Target, an SseB protein C-terminal domain-containing protein from Pseudomonadaceae: MSSTIHSTHYADSPDLALAALRHPTLEQALSSACAQLAVREAYLAALRDPAIGPQPRLLLAISGADVRGQRRLAALVAELLPDEVELDLIELADDNLSRAVRERCQAFYCA

Starting nanobody (VHH): EVQLVESGGGLVQAGGSLRLSCVASGITISSSILAWYRQPPGNERDWVATIIGDKTDYADSVKGRFTVSRDNAKNTLYLQMNSLEPEDTATYYCWDYNNLIWGQGTLVTVSS

Folding the sequences together gives this model.
């Protein structure tokens, strides 16, 4: 899994583009894993951050769960995506990216 | 350069059917995360359907009436719309999650 990162770099980008992914069936399939991993919130979105590069990325944003649980959820998500789609992982925090995610996207899981 | 071009919109009577096309260039649709959205006159864009690999899902308001399919040889995504209602009147857009781009849209008008 070469595309999973934890980075606060996203929080400082002034040119962040963010769009919520909407696939309720995929989201429901992941809900059992979220509960088992003690996830509190989970979001799935498309993100373009010029500070990272020009390529858009799919973002999994999580609160709750320890690092191992977060990585396991990310691995499950990545198995459901086409090979060419890269997945980034972040832990929701008190920063601009997390605020944008919560404001612009709907959680696919809330404990 | 990635482009999405929608076509197939028009005027149709309630209860009728219409098939929209989204022809893609610069991407391969079989490996893309794609969606249909629609924008009713004077309103925001509403999600209609998303396809990821072989998995497709729909908004409750269209489930059972609309079907997404793709033709990989033509690099084209389709939206088959059946049992159309006046509330389906909107400009329909193809959306590429991988590249964060919209098509230009195609207008569907459903008259009663």
């Amino acid at each position: 899994m070469s595309s999973t990162i934890h980075s606060t770099h996203y929080a400082d980008s002034p040119d962040l583009a963010l769009a919520a992914l909407r696939h309720p069936t995929l989201e429901q399939a992941l809900s059992s894993a979220c509960a088992q991993l003690a996830v509190r919130e989970a979001y799935l979105a498309a993100l373009r951050d010029p500070a990272i590069g020009p390529q858009p990325r799919l973002l999994l944003a999580i609160s709750g769960a320890d690092v191992r649980g977060q990585r396991r959820l990310a691995a499950l998500v990545a198995e459901l995506l086409p090979d060419e789609v890269e997945l980034d992982l972040i832990e929701l925090a008190d920063d601009n990216l997390s605020r944008a995610v919560r404001e612009r996207c709907q959680a696919f899981y809330c404990a | 350069e990635v482009q999405l071009v929608e076509s197939g919109g028009g005027l149709v009577q309630a209860g009728g059917s219409l098939r929209l096309s989204c022809v893609a260039s610069g991407i391969t649709i079989s490996s893309s995360i794609l969606a249909w959205y629609r924008q009713p006159p004077g309103n925001e864009r509403d999600w209609v359907a998303t396809i990821i690999g072989d998995k497709t899902d729909y908004a409750d308001s269209v489930k059972g009436r609309f079907t997404v399919s793709r033709d990989n040889a033509k690099n084209t995504l389709y939206l088959q719309m059946n049992s159309l209602e006046p509330e389906d009147t909107a400009t329909y857009y193809c959306w590429d999650y991988n590249n964060l781009i919209w098509g230009q849209g195609t207008l569907v008008t459903v008259s009663s």

Numbering runs sequentially along each chain, not by an antibody scheme. All structures and outcomes here are computed, and none is measured experimentally.

The site centres on the target's Leu21–Arg22–His23 loop and the helix that follows at Pro24 and Thr25, with strand residues Ala17, Ala46 and Arg48 alongside. The binder's Trp47, Thr50 and Tyr97 hydrogen-bond to the backbone of target Arg22. Its CDR2 runs along His23 to Thr25, its CDR3 reaches the strands, and its CDR1 touches target Leu21, Leu58 and Glu84.

## Round 1: Leu100Gly

The model says Leu100Gly leaves the interface about as strong as before, and the parent sequence stays. This CDR3 position gives up its packing against target Ala17, Ala46 and Arg48. Binder Asn98 may compensate by gaining contact with target Pro56 and a hydrogen bond to the Arg57 backbone.

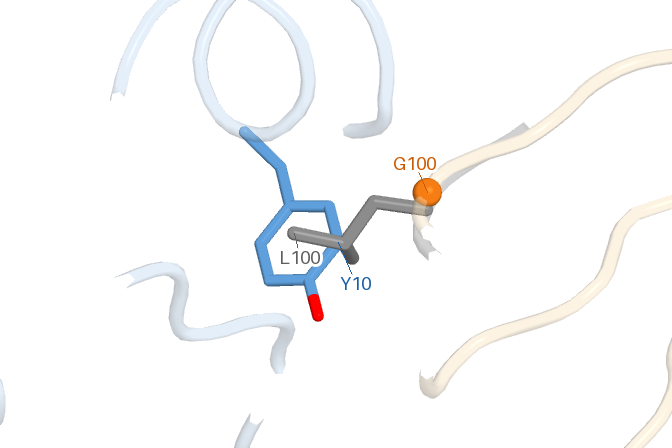
Leu100Gly near target Tyr10, with the old binder laid onto the new pose; the old side chain is gray, the new residue orange and the target blue. Throughout, dashed lines are the polar contacts of just the one model drawn; the discussion ignores those that don't recur across predictions.

## Round 2: Ile52Leu

Introducing Ile52Leu increases predicted affinity, and the mutation joins the parent sequence. This CDR2 residue stays against target His23 but trades Leu21 for Leu81. The side chains are equal in size and similarly hydrophobic, so the gain probably comes from shape, as leucine branches farther from the backbone.

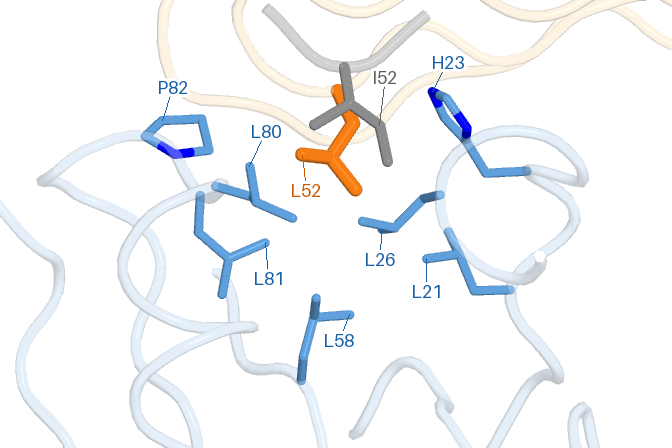
Ile52Leu among target Leu21, His23, Leu26, Leu80 and Leu81.

## Round 3: Thr56His

Introduce Thr56His and the result is an improvement in predicted binding, so it is carried forward. Both side chains only graze target His23 from CDR2, and binder Thr50 stops packing against that histidine. These contacts do not explain the gain.

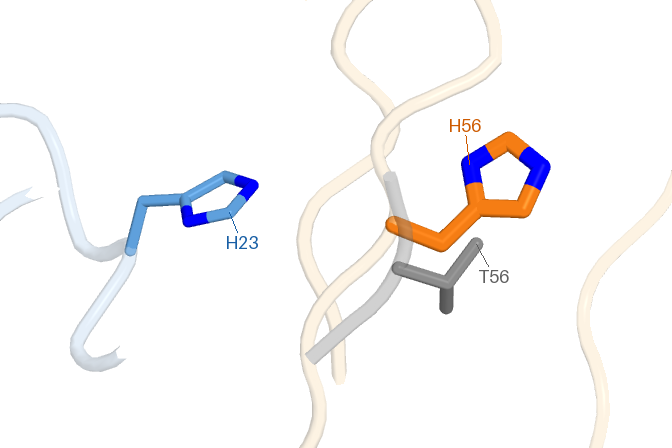
Thr56His beside target His23.

## Round 4: His56Thr + Leu100Ala

The modeled complex suggests that His56Thr + Leu100Ala greatly loosens binding relative to the parent sequence. Position 56 still skims target His23, which binder Thr50 regains and Leu52 loses. The short Ala100 hardly reaches target Ala17, where leucine packs. Undoing the previous gain likely costs something, but the two shares are not separated.

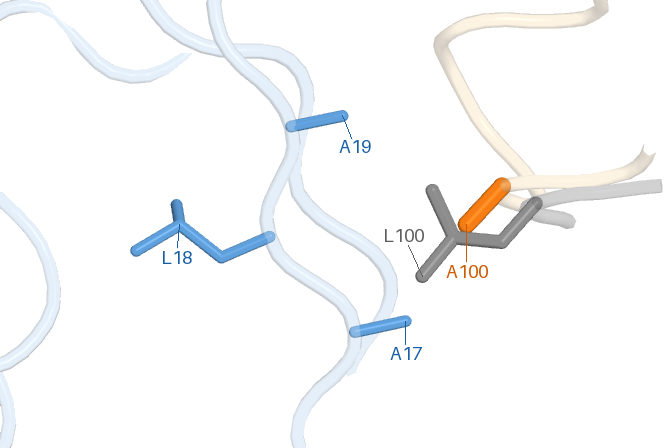
Leu100Ala with target Ala17, Leu18 and Ala19.

## Round 5: Gly53Asp

The model says Gly53Asp weakens the interface severely. In the parent sequence, this CDR2 glycine lies just within reach of target Pro82. With aspartate the binder docks differently and the new side chain finds no lasting partner. The loop may need glycine's small size or backbone freedom.

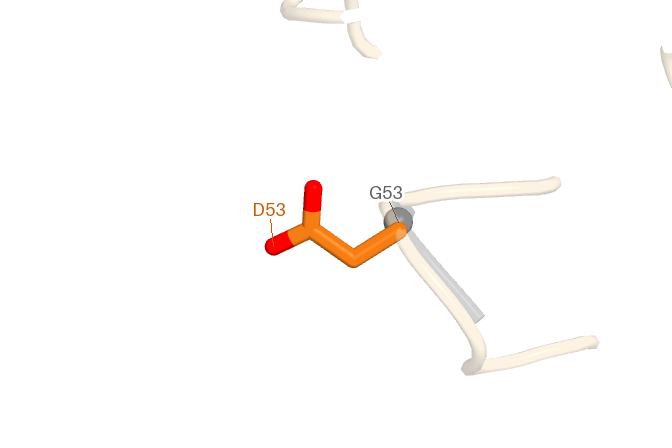
Gly53Asp, with the old binder laid onto the new pose and no target residue close enough to draw.

## Round 6: Asp57Asn

Introducing Asp57Asn sharply decreases predicted affinity. In CDR2, Asp57 rests against target His23 and Pro24 and hydrogen-bonds to both the backbone and side chain of Thr25. Asparagine has nearly the same shape, yet yields no reliable complex. A carboxylate probably suits this spot because the start of a helix exposes backbone NH groups and favors negative charge.

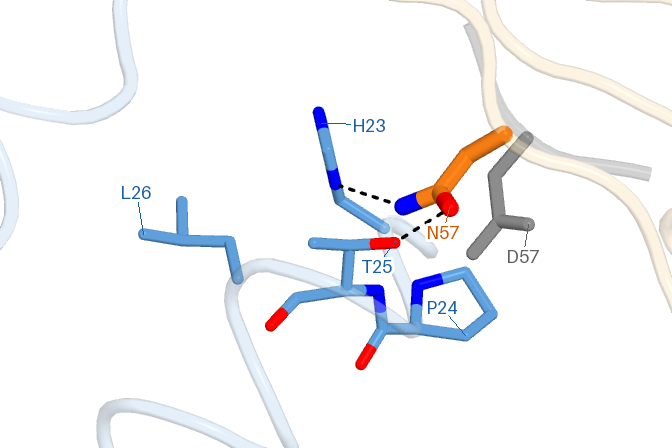
Asp57Asn with target His23, Pro24, Thr25 and Leu26.

## Round 7: His56Thr + Asp57Tyr

Introduce His56Thr + Asp57Tyr and what follows is a steep decline in predicted binding, with the binder's placement uncertain. The pair removes the favorable histidine and puts a bulky ring where aspartate bonds to target Thr25. Round 6 suggests that losing the aspartate could be enough, though both mutations may contribute.

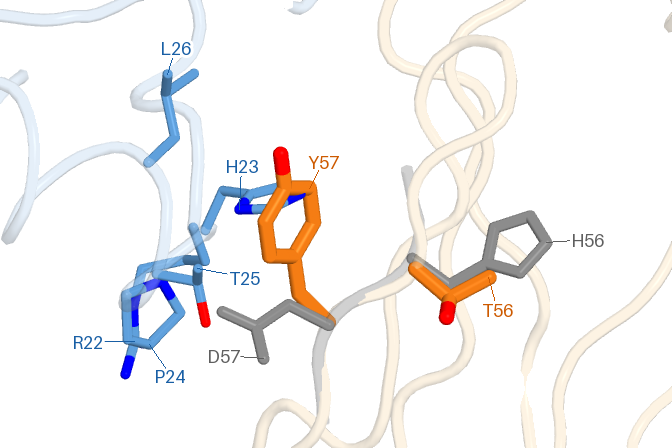
His56Thr + Asp57Tyr laid onto the earlier pose, near target Arg22 through Leu26.

## Round 8: Ser31Glu + Thr50Asn

Modeling suggests that Ser31Glu + Thr50Asn greatly loosens binding, and no dependable pose emerges. In the parent sequence, CDR1 Ser31 touches target Glu84, and CDR2 Thr50 bonds to the target's Arg22 backbone. Glutamate could repel Glu84 and asparagine could misplace that bond, but neither mutation is tested alone.

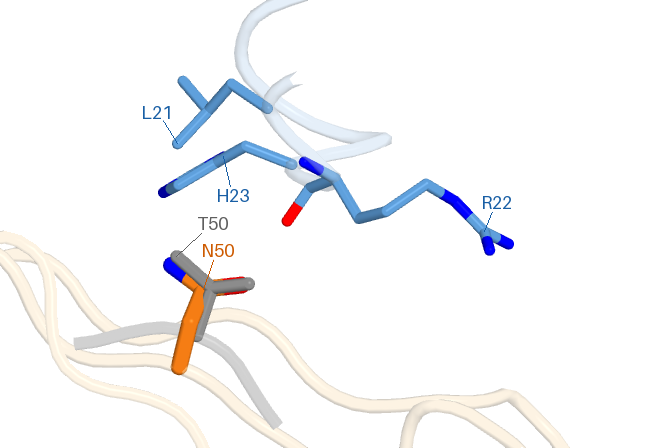
Thr50Asn laid onto the earlier pose, near target Leu21, Arg22 and His23.

## Round 9: Tyr97Asp

The model says Tyr97Asp weakens the interface drastically, leaving the docking unresolved. From CDR3, Tyr97 lies against target Ala20, Leu21 and Ala46 and hydrogen-bonds to the Arg22 backbone. A short, charged side chain probably cannot cover this nonpolar patch and is costly to bury there.

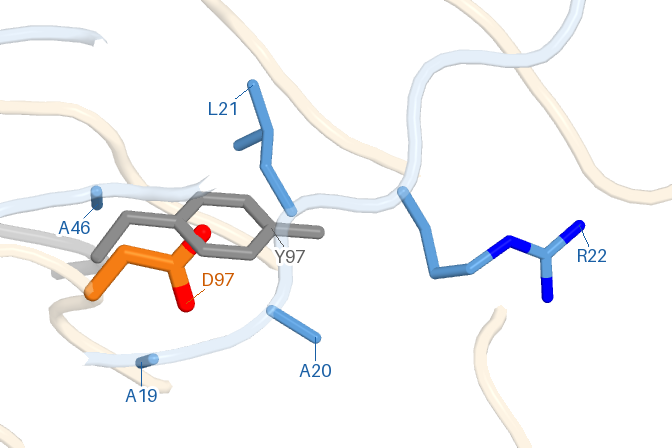
Tyr97Asp with target Ala19 through Arg22 and Ala46.

## Round 10: Thr50Ser + Asn99Ser

Introducing Thr50Ser + Asn99Ser greatly lowers expected affinity. The binder loses the hydrogen bonds from Thr50 to the target's Arg22 backbone and from CDR3 Asn99 to target Arg48. It adopts another pose, with Ser50 against target Pro56 and Ser99 brushing Arg22 and His23. Keeping a hydroxyl at position 50 does not preserve the arrangement in this pair.

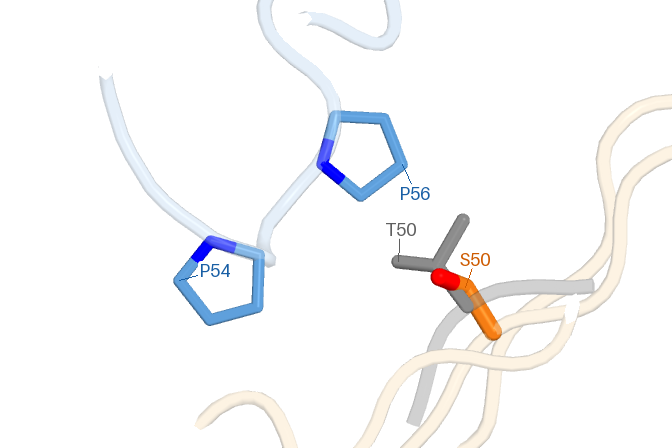
Thr50Ser near target Pro54 and Pro56, with the old binder laid onto the new pose.

## Round 11: Leu52Tyr

Introduce Leu52Tyr and predicted binding declines. Leucine sits against target His23, whereas tyrosine, in a different docking, meets target Ala17 and bonds to the Leu18 backbone. The larger ring may not fit the original site, and its new contacts apparently do not repay the move.

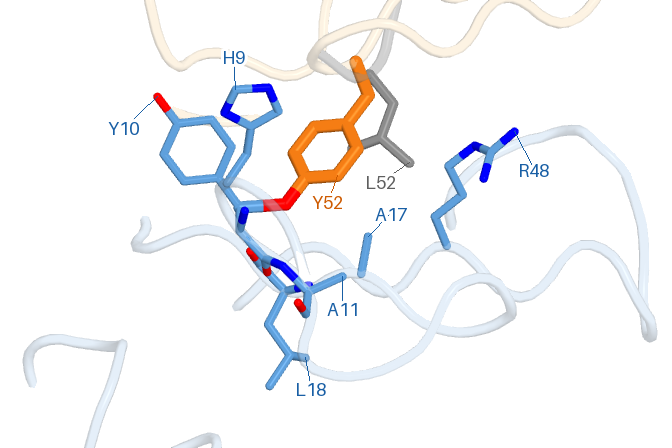
Leu52Tyr near target Tyr10, Ala17, Leu18 and Arg48, with the old binder laid onto the new pose.

## Round 12: Asn98Arg

The modeled complex suggests that Asn98Arg loosens binding. This CDR3 position exchanges packing against target Pro56 for glancing contact with Pro56, Glu84 and Val85. Binder Ile33 gains target Leu21 and binder Trp95 gains Ala19, but Asn99 loses its bond to target Arg48. Arginine seems to bring a charge without securing a partner for it.

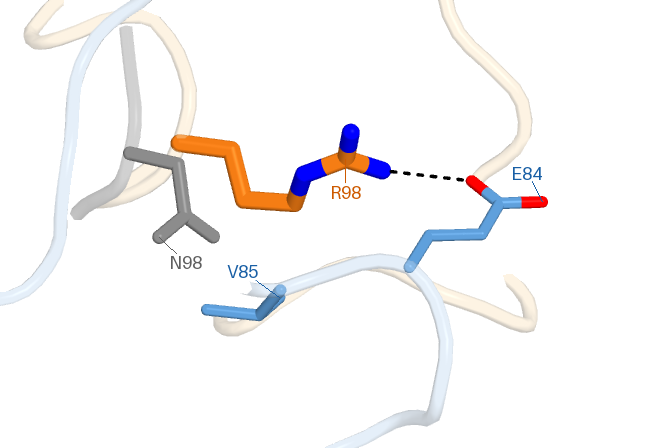
Asn98Arg near target Glu84 and Val85, with the old binder laid onto the new pose.

## Round 13: Gly53Ile

The model says Gly53Ile greatly weakens the interface, and it cannot place the binder reliably. Both a charged and a hydrophobic replacement now fare badly beside target Pro82. That points toward limited space or a backbone shape that needs glycine.

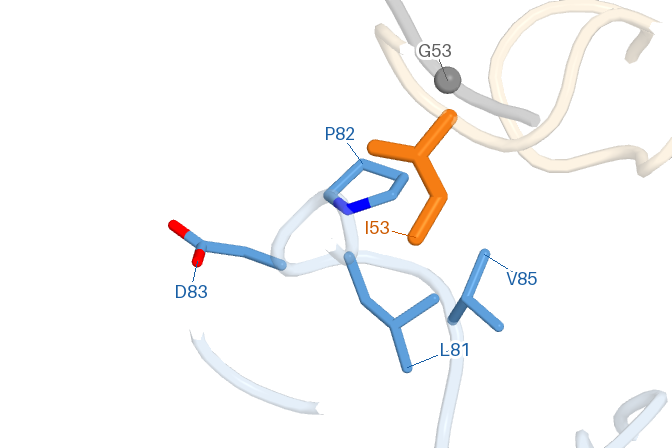
Gly53Ile laid onto the earlier pose, near target Leu81, Pro82, Asp83 and Val85.

## Round 14: Ile33Phe + Tyr97Phe

Introducing Ile33Phe + Tyr97Phe strongly decreases predicted affinity. The binder reorients, and CDR1 position 33 leaves target Val85 for Ala19, Ala46, Arg48 and Pro56. Binder Phe97 meets target Ala46, Pro56 and Leu58, without tyrosine's bond to Arg22. Extra bulk at 33, the missing hydroxyl at 97, or both could be responsible.

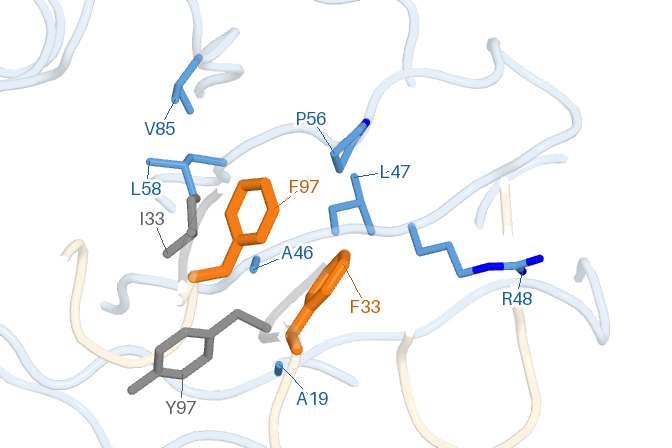
Ile33Phe + Tyr97Phe with target Ala19, Ala46, Arg48, Pro56, Leu58 and Val85.

## Round 15: Lys55Arg

Introduce Lys55Arg and the result is a decline in computed binding. Either CDR2 residue lies against target Leu80 and bonds through its backbone to target His23. The charge is also unchanged, and the contacts offer no explanation for the loss.

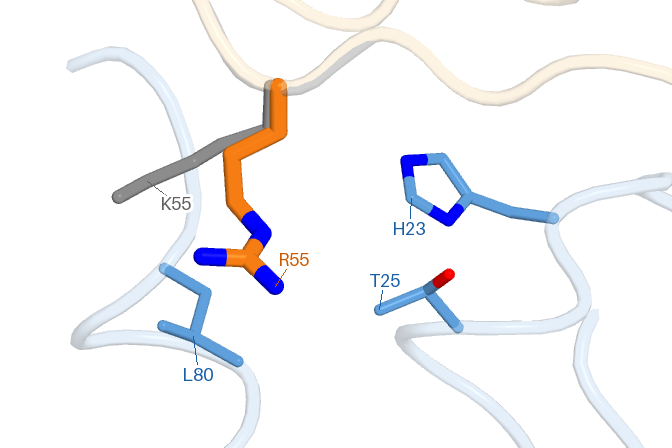
Lys55Arg with target His23, Thr25 and Leu80.

## Round 16: Lys55Val + Asn99Glu

Modeling suggests that Lys55Val + Asn99Glu binds far more loosely than the parent sequence. Valine may be too short to replace lysine against target Leu80, while glutamate alters the residue that bonds to target Arg48. Any attraction to that arginine fails to rescue the pair, and with no trustworthy pose the cause stays open.

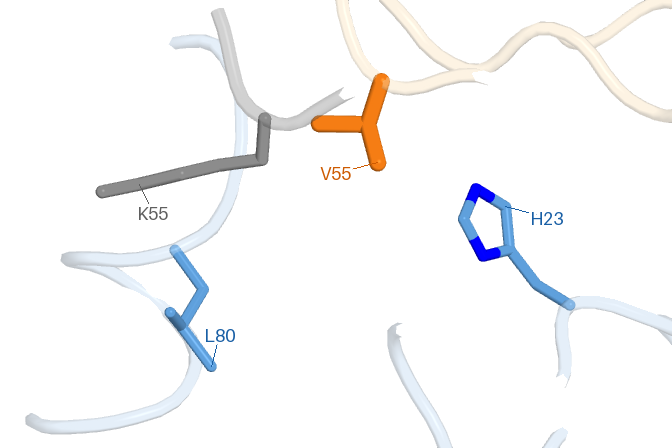
Lys55Val with target His23 and Leu80.

## Round 17: Trp95Leu + Asn98Leu

The model says Trp95Leu + Asn98Leu greatly strengthens the interface, and both CDR3 mutations enter the parent sequence. Position 95 still only grazes target Ala19, while position 98 moves from target Pro56 to Val85, a hydrophobic match for leucine.

The pose shifts. Binder Ile33 gains target Leu21 and Pro82, and framework Tyr37 bonds to the target's Ala20 backbone, although the Asn99 side chain loses its bond to target Arg48. Less bulk at 95 and a nonpolar residue at 98 may let the binder settle more snugly, but neither can be credited alone.

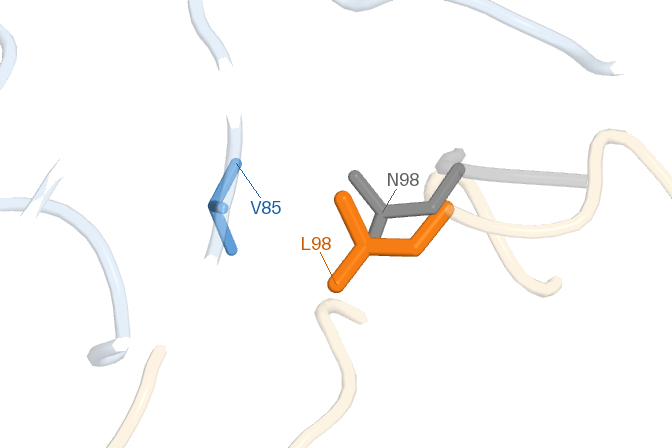
Asn98Leu beside target Val85, with the old binder laid onto the new pose.

## Round 18: Tyr97Ser

Introducing Tyr97Ser sharply reduces predicted affinity. In the new parent sequence, Tyr97 covers target Ala19, Ala20 and Leu21 and bonds to the Ala20 backbone, whereas serine keeps only Leu21. Binder Ile33 also loses target Pro82, and binder Tyr37 and Leu100 lose their bonds to Ala20 and Arg48, respectively. The ring appears to brace the surrounding interface in a way a small hydroxyl side chain cannot.

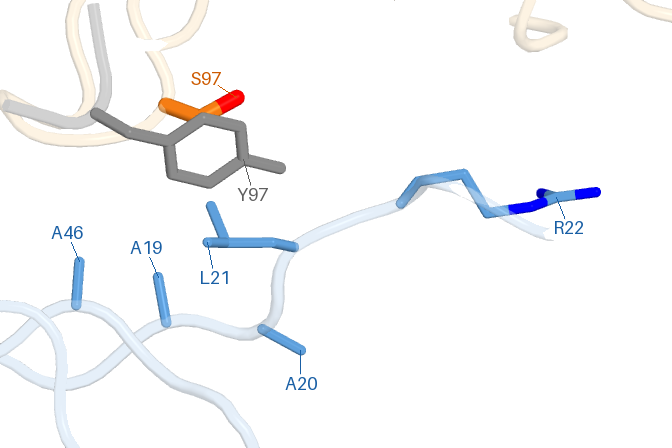
Tyr97Ser with target Ala19 through Arg22 and Ala46.

## Round 19: Asp57Arg

Introduce Asp57Arg and predicted binding falls steeply, with no credible docking. A long, positive side chain replaces the carboxylate that sits against target His23 and Pro24 and bonds to Thr25. As with asparagine and tyrosine, the result fits a need for a compact, negative acceptor at the start of this helix.

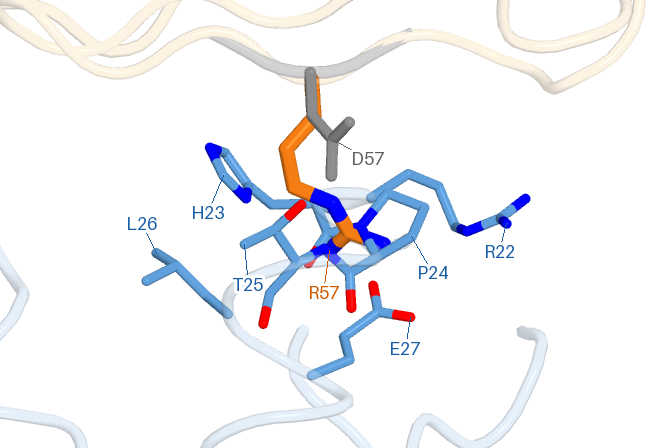
Asp57Arg laid onto the earlier pose, near target Arg22 through Glu27.

## Final design

The best design is the round 17 sequence, carrying Ile52Leu + Thr56His + Trp95Leu + Asn98Leu: EVQLVESGGGLVQAGGSLRLSCVASGITISSSILAWYRQPPGNERDWVATILGDKHDYADSVKGRFTVSRDNAKNTLYLQMNSLEPEDTATYYCLDYLNLIWGQGTLVTVSS

It is predicted to bind far better than the starting nanobody, and its interface is modeled with confidence.

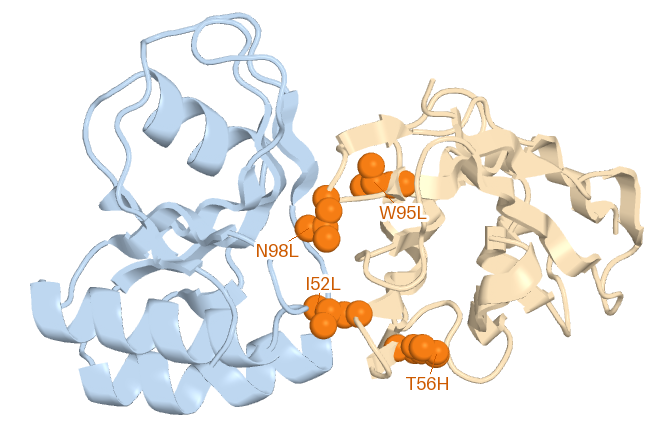
The whole final complex, with the target pale blue, the binder pale orange and the side chains that differ from the start as orange spheres.

## What this target wants

The predictions favor a binder that hydrogen-bonds to the target's exposed backbone from Ala20 to Thr25 and surrounds those bonds with nonpolar packing. The clearest anchors are binder Asp57, a short acid at target Thr25, and binder Tyr97, an aromatic ring across target Ala19 to Leu21 with a bond to Ala20. Binder Tyr37 and Thr50 add bonds to the backbone of Ala20 and Arg22, and Trp47 lies against target Arg22 and Pro24.

Around these anchors, the favored design uses mostly aliphatic contacts. Binder Leu52 and Lys55 end up against target Leu26, Ile33 against Leu21 and Pro82, and Leu98 against Val85, with Leu98 and Leu95 supported only as a pair. Histidine is preferred to threonine at binder position 56, for no evident structural reason. Binder Asn99 and Leu100 bond to target Arg48 through their backbones. Leu100 also packs broadly on the target's strands, although glycine is tolerated there in the starting design.

The predictions disfavor replacing the binder's Asp57, shrinking Tyr97 to a small polar residue, adding a side chain at Gly53, and placing tyrosine at 52 or arginine at 55 or 98. Even conservative mutations need checking, since Ile52Leu improves modeled binding while Lys55Arg and Asp57Asn reduce it.